Tuning a nanobody against the Rof antiterminator

The target was Rof, a transcriptional antiterminator from Pseudomonadota. The binding site combined a helical face with a neighboring strand and a stretch of loop at the end of the chain.

Target sequence: MIAGGAYQPIACAQHERLEFAVLRRIPLWLHYLAEDGQEHEASVMPLDVQTRQSGEWLVMRYADGSTGELRLDHLQYFEERPSAGGSDKI

Starting nanobody: QVQLQESGGGLVQAGGSLRLSCAASGSIGDVKIYGWYRQAPGKEREFVAAIARSNYTGYADSVKGRFTISRDNAKNTVYLQMNSLKPEDTAVYYCAVVSLRNRTYMYWGQGTQVTVSS

Nothing was measured in a laboratory: all structures and changes in binding were computed. Residues are numbered sequentially along each chain, without an antibody numbering scheme. Mutated residues always belong to the nanobody, and the partners they touch belong to Rof. Each variant was compared with the parent sequence, meaning the best design up to that point.

The first variant had valine in place of Ile33, a CDR1 residue that rested against Rof's Glu19, Phe20 and Leu23. Predicted affinity decreased sharply, and no reliable complex emerged. Valine is one carbon shorter and may have left this mostly hydrophobic patch poorly filled.

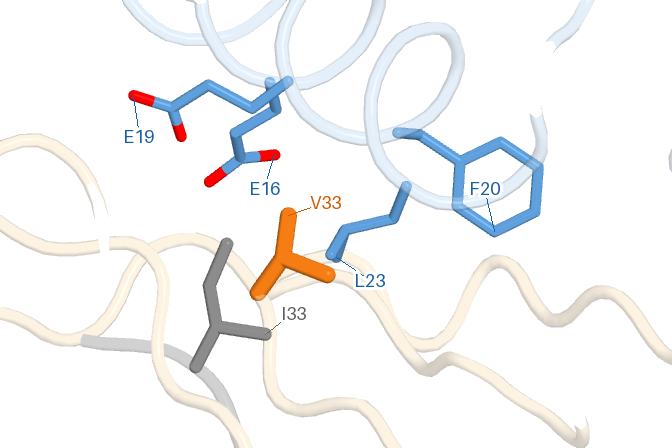
Valine in place of Ile33 near Rof's Glu19, Phe20 and Leu23, with the old side chain gray, the new one orange and target residues blue. Dashes in these pictures mark polar contacts in a single prediction; only those that persist from model to model count as bonds in the text.

Next came histidine in place of Tyr56, which lay against Glu16 and Phe20 from CDR2. The predicted effect was strongly negative. The binding arrangement became uncertain, perhaps because the more polar ring was a poor neighbor for Phe20.

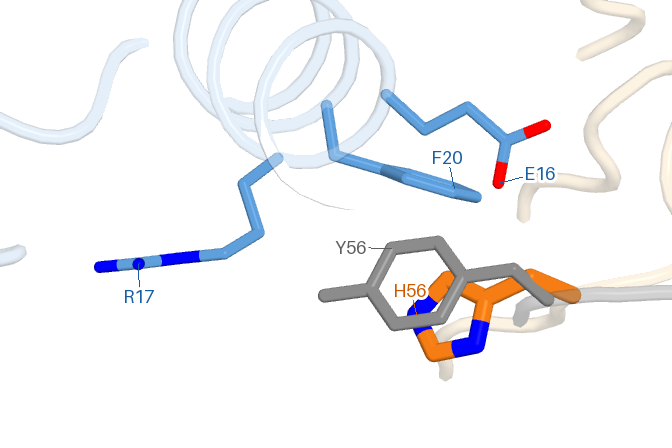
Histidine in place of Tyr56, with Rof's Glu16, Arg17 and Phe20.

One variant combined valine in place of Ala52, tyrosine in place of Asn102 and glutamine in place of Arg103. Ala52 in CDR2 touched Phe20; in CDR3, Asn102 grazed Gln50 and Thr51, and Arg103 leaned on Gln50. Predicted affinity decreased greatly. With no dependable structure and three simultaneous mutations, the cause could not be assigned.

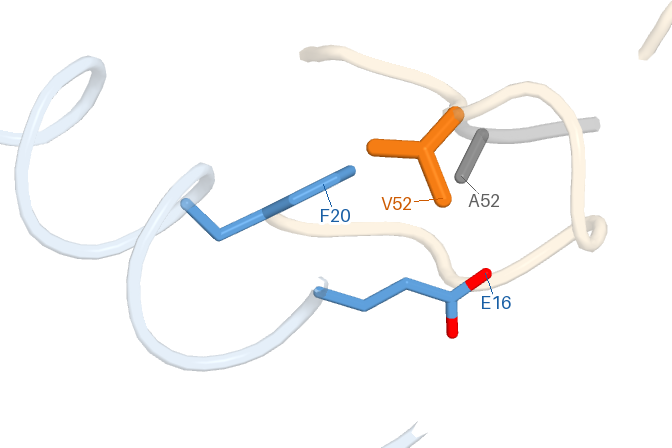
Valine in place of Ala52, overlaid on the parent's pose, with Rof's Glu16 and Phe20.

Another carried histidine in place of Tyr59, tyrosine in place of Leu100 and asparagine in place of Arg103. Tyr59's backbone had hydrogen-bonded to Arg24, while Leu100 touched Glu19 and Arg103 touched Gln50. The predicted effect was very negative, and the nanobody could not be placed with confidence. Any of the three could have been responsible.

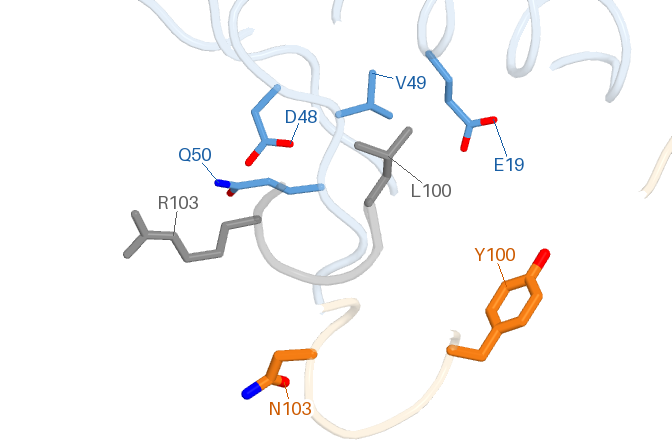
Asparagine in place of Arg103 and tyrosine in place of Leu100, overlaid on the parent's pose, with Rof's Glu19, Asp48 and Gln50.

Phenylalanine in place of Tyr56 removed only the hydroxyl from the ring lying against Glu16 and Phe20. Predicted affinity decreased steeply, with no settled binding mode. A hydroxyl may be useful beside the acidic Glu16, although the tyrosine had shown no hydrogen bond to it.

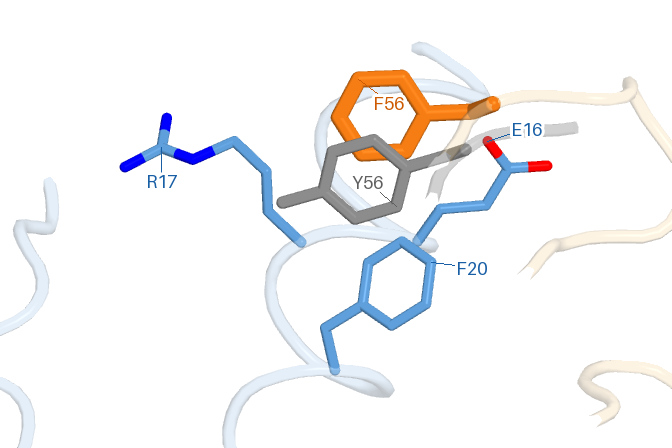
Phenylalanine in place of Tyr56, with Rof's Glu16, Arg17 and Phe20.

Isoleucine in place of Met106 altered a CDR3 side chain that packed against Leu23. Predicted affinity increased, and this variant became the parent sequence. Isoleucine only brushed Leu23, so the contacts did not explain the gain. Its branched, less flexible side chain may have steadied the loop.

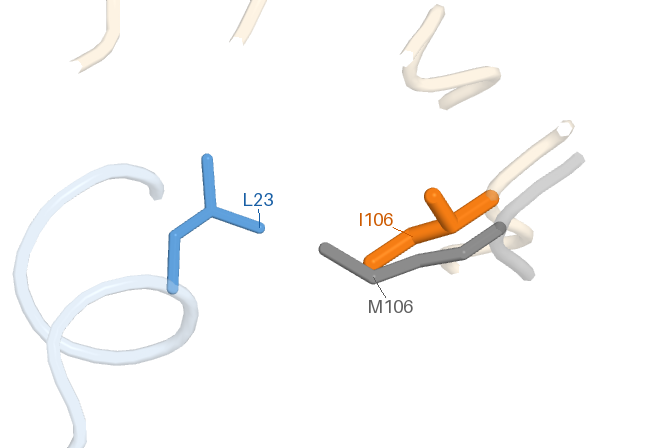
Isoleucine in place of Met106, with Rof's Leu23.

Tyrosine in place of Val98 enlarged another CDR3 contact with Leu23. The predicted effect was strongly negative, and no trustworthy complex formed. The ring was probably too large for the space valine occupied.

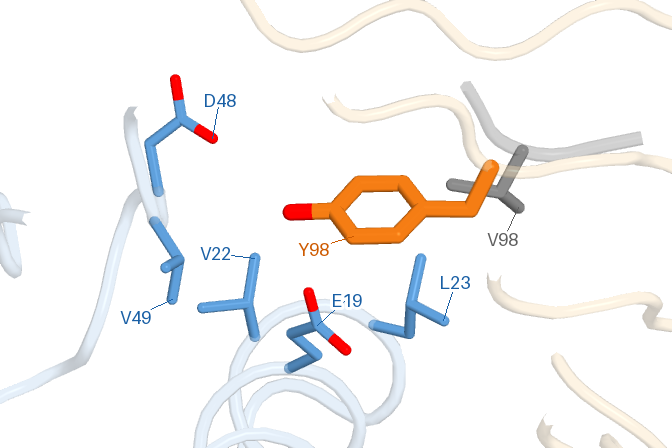
Tyrosine in place of Val98, with Rof's Glu19, Val22 and Leu23.

Tyrosine in place of Val98 was then combined with threonine in place of Tyr56 and glycine in place of Arg101. In the parent, Val98 met Leu23, Tyr56 touched Glu16, Arg17 and Phe20, and Arg101 shared a backbone hydrogen bond with Thr51. Predicted affinity decreased sharply, again without a reliable structure. Tyr98 had done as much alone, so this said little about the other two mutations.

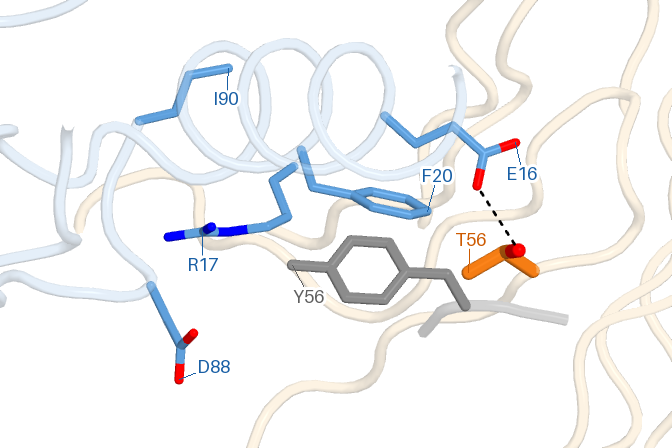
Threonine in place of Tyr56, with Rof's Glu16, Arg17 and Phe20.

Threonine in place of Ala52 added bulk and a hydroxyl where a methyl group met Phe20. A large negative effect was predicted, and the complex was poorly defined. The earlier variant with valine here had fared similarly, suggesting little room for a branched side chain.

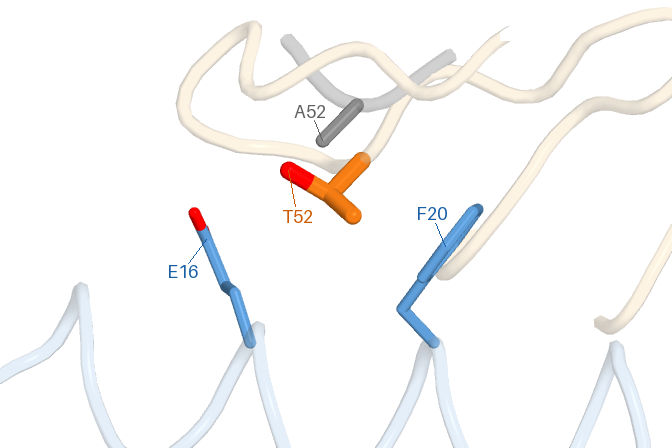
Threonine in place of Ala52, with Rof's Glu16 and Phe20.

The next variant had serine in place of Lys32, glutamine in place of Gly58 and phenylalanine in place of Tyr59. Lys32 in CDR1 had formed a salt bridge with Glu19; in CDR2, Gly58 had grazed Phe20, and Tyr59 had grazed Arg24 and Asp88. The predicted effect was positive, and all three were carried forward. Ser32 hydrogen-bonded to Glu19, Gln58 lay against Phe20 and hydrogen-bonded to Arg24, and Phe59 made no lasting contact. The nanobody's Tyr37 also gained a hydrogen bond to the Leu23 backbone, while Ile33 and Phe47 lost touch with Leu23. Glutamine plausibly filled a gap, but the individual contributions were not separated.

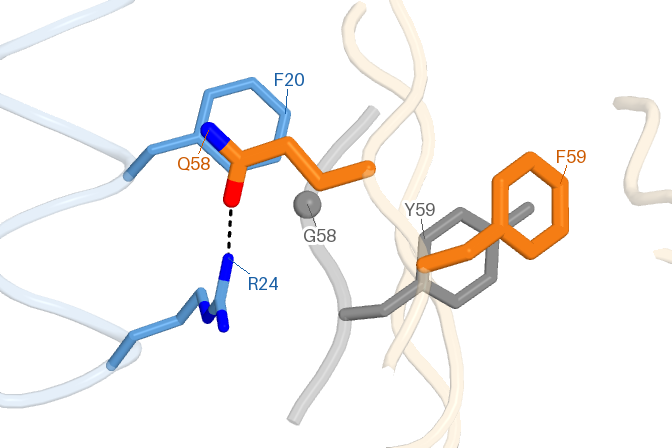
Glutamine in place of Gly58 and phenylalanine in place of Tyr59, with Rof's Phe20 and Arg24.

Lysine in place of Ser32, alanine in place of Ile51 and tryptophan in place of Gln58 followed. Ser32 had bonded to Glu19, Ile51 had skimmed Phe20, and Gln58 had engaged Phe20 and Arg24. Predicted affinity decreased greatly. Lysine touched Glu19 without restoring the salt bridge, and alanine made no steady contact. Tryptophan met Phe20 but lost the Arg24 bond, while the nanobody's Ala52 and Tyr56 came away from Phe20. The large ring may have displaced them.

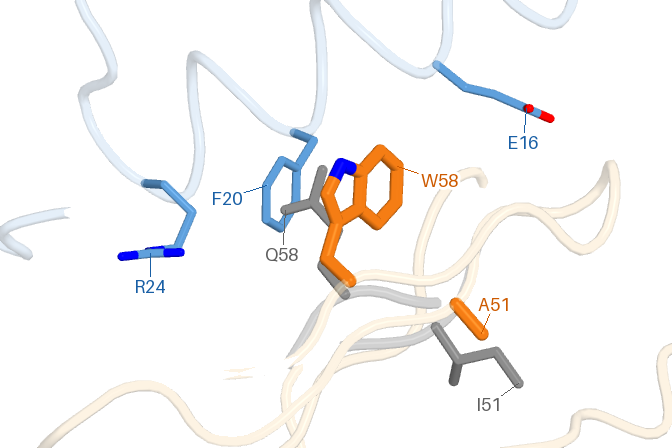
Tryptophan in place of Gln58 and alanine in place of Ile51, with Rof's Glu16, Phe20 and Arg24.

Tryptophan in place of Thr104 changed a CDR3 residue that hydrogen-bonded to Asp48 through both side chain and backbone, and paired backbones with Val49. The predicted effect was strongly negative. Those bonds vanished as tryptophan settled against Glu19, Val22 and Leu23, and the nanobody's Val98 lost its contact with Leu23. Extra packing apparently could not replace the polar attachment to the strand.

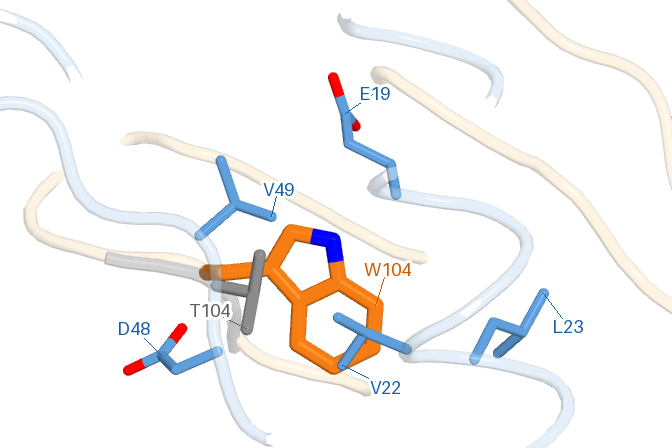
Tryptophan in place of Thr104, with Rof's Glu19, Val22, Leu23, Asp48 and Val49.

Phenylalanine in place of Thr104 was tried alongside methionine in place of Gln58 and alanine in place of Leu100. The original residues had engaged, respectively, Asp48 and Val49, Phe20 and Arg24, and Glu19. Predicted affinity decreased steeply. Phe104 kept the backbone bonds and reached the helix, but had no hydroxyl for Asp48. Met58 touched both partners without a hydrogen bond, and Ala100 hardly reached Glu19. Each loss may have contributed.

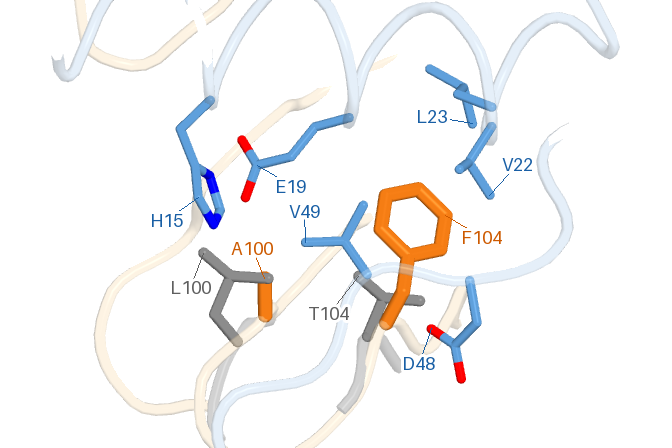
Phenylalanine in place of Thr104 and alanine in place of Leu100, with Rof's Glu19, Leu23, Asp48 and Val49.

Leucine in place of Gln58 changed only the residue that touched Phe20 and bonded to Arg24. The predicted effect was large and negative. Leucine contacted both but could not accept a hydrogen bond from arginine. That bond, also absent with tryptophan and methionine, therefore seemed important.

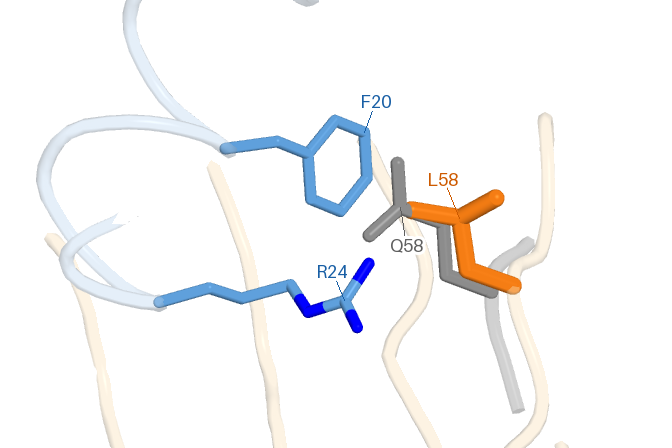
Leucine in place of Gln58, with Rof's Phe20 and Arg24.

Aspartate in place of Thr104 introduced a charge at the residue bonded to Asp48 and Val49. Predicted affinity decreased sharply, and no credible complex remained. A carboxylate would be expected to repel Asp48, where threonine's hydroxyl could donate a hydrogen bond.

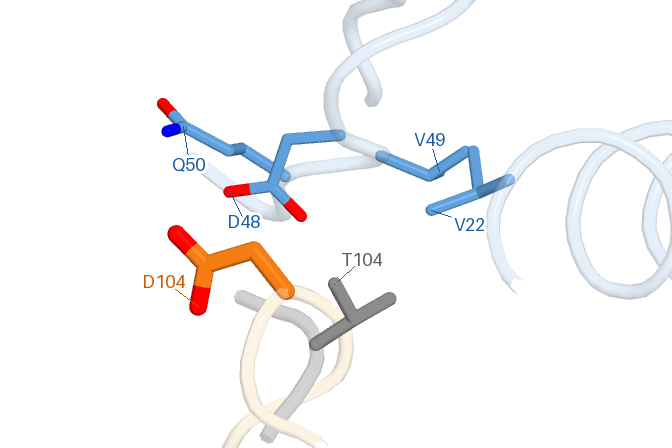
Aspartate in place of Thr104, overlaid on the parent's pose, with Rof's Val22, Asp48 and Val49.

Another variant had tyrosine in place of Arg53, tyrosine in place of Val98 and serine in place of Asn102. Arg53 had brushed Glu16, Val98 had touched Leu23, and Asn102 had paired backbones with Thr51. The predicted effect was very negative. Tyr53 stayed marginal, Tyr98 shifted to Glu19 and Val22, and Ser102 lost the backbone bond. The nanobody's Arg103 also lost a salt bridge to Asp48, and Thr104 its bond to Val49. Bulk at position 98 may have pried CDR3 from the strand.

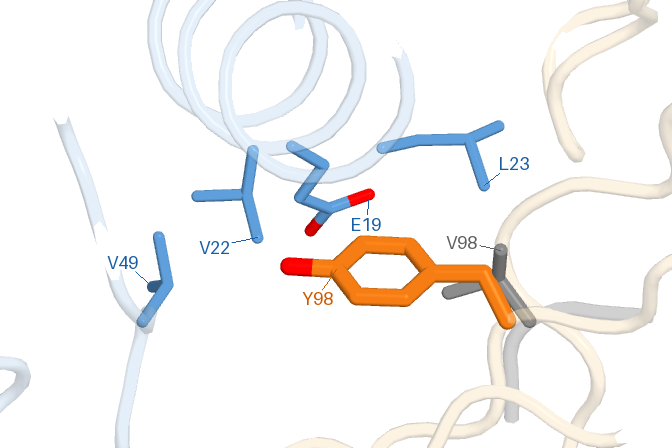
Tyrosine in place of Val98, with Rof's Glu19, Val22, Leu23 and Val49.

Asparagine in place of Ser54 lengthened a CDR2 side chain that hydrogen-bonded to Glu16. Predicted affinity decreased. Asparagine still bonded to Glu16, so the contacts offered no clear explanation.

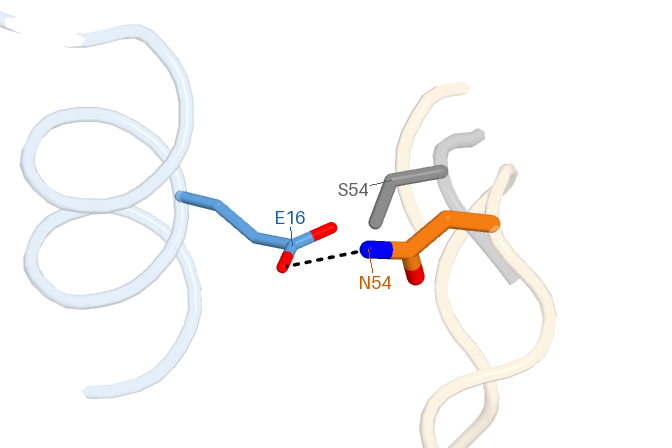
Asparagine in place of Ser54, with Rof's Glu16.

Glutamate in place of Arg101 reversed a CDR3 charge that now only skimmed Thr51. Predicted affinity was essentially unchanged, and the parent sequence was retained. Glutamate was equally peripheral, suggesting that this side chain contributed little.

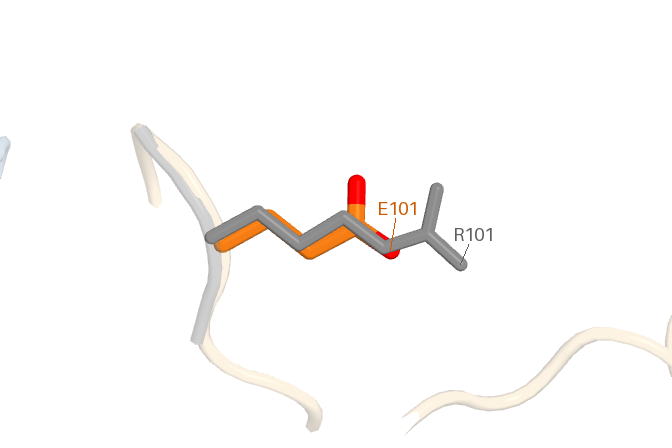
Glutamate in place of Arg101, with no target residue close enough to be drawn.

Threonine in place of Tyr56 was then made alone, at a position where the ring now touched only Phe20. Predicted affinity increased, and the mutation was kept. Threonine preserved the Phe20 contact and added a hydrogen bond to Glu16, while the nanobody's Glu44 gained contact with Lys89. A short side chain offering both a methyl and a hydroxyl, which histidine and phenylalanine lacked, probably suited these adjacent nonpolar and acidic residues.

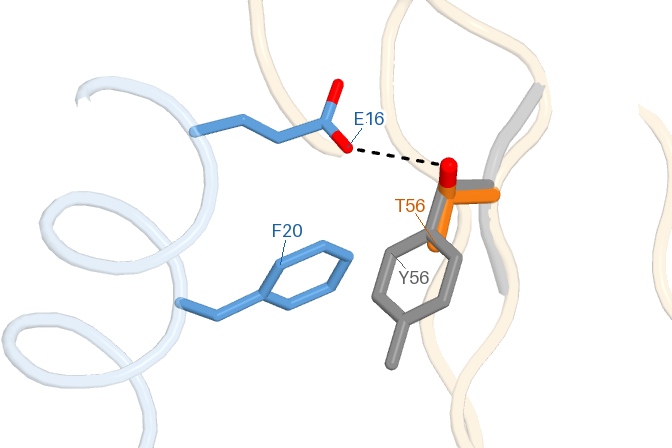
Threonine in place of Tyr56, with Rof's Glu16 and Phe20.

That variant was the best overall, with a confidently modelled interface and far higher predicted affinity than the starting nanobody. It carried five mutations, giving Ser32, Thr56, Gln58, Phe59 and Ile106.

Final nanobody: QVQLQESGGGLVQAGGSLRLSCAASGSIGDVSIYGWYRQAPGKEREFVAAIARSNTTQFADSVKGRFTISRDNAKNTVYLQMNSLKPEDTAVYYCAVVSLRNRTYIYWGQGTQVTVSS

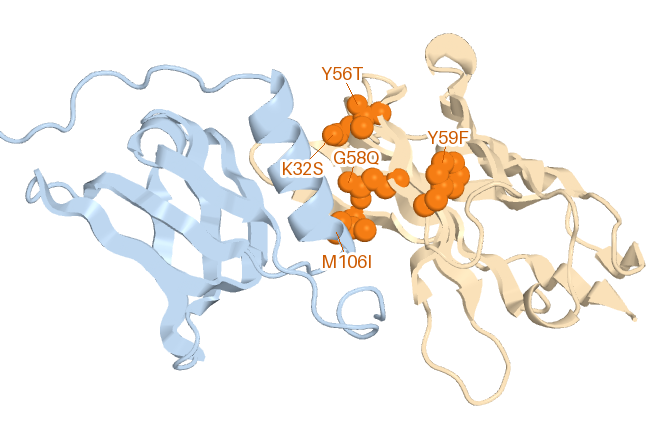
The final complex, with Rof pale blue, the nanobody pale orange and side chains that differ from the start as orange spheres.

The predictions favored compact nonpolar side chains against Rof's Phe20 and Leu23, supplied by the nanobody's Ile33, Ala50, Ala52, Val98 and Ile106. Around that core they favored neutral hydrogen-bonding groups for Rof's charged residues: Ser54 and Thr56 for Glu16, Ser32 for Glu19, Gln58 for Arg24 and Thr104 for Asp48. The best design also paired its CDR3 backbone with Rof's Val49 and Thr51, bridged Arg103 to Asp48, and held Rof's Ile90 with framework residues Tyr37, Arg45 and Trp108, although these framework positions were never varied.

The predictions disfavored shortening Ile33, enlarging Ala52, Ser54 or Val98, placing histidine or phenylalanine at position 56, and putting a negative charge beside Rof's Asp48. They also disfavored trading the hydrogen bonds of Gln58 or Thr104 for hydrophobic packing, even when the replacement touched more of the target.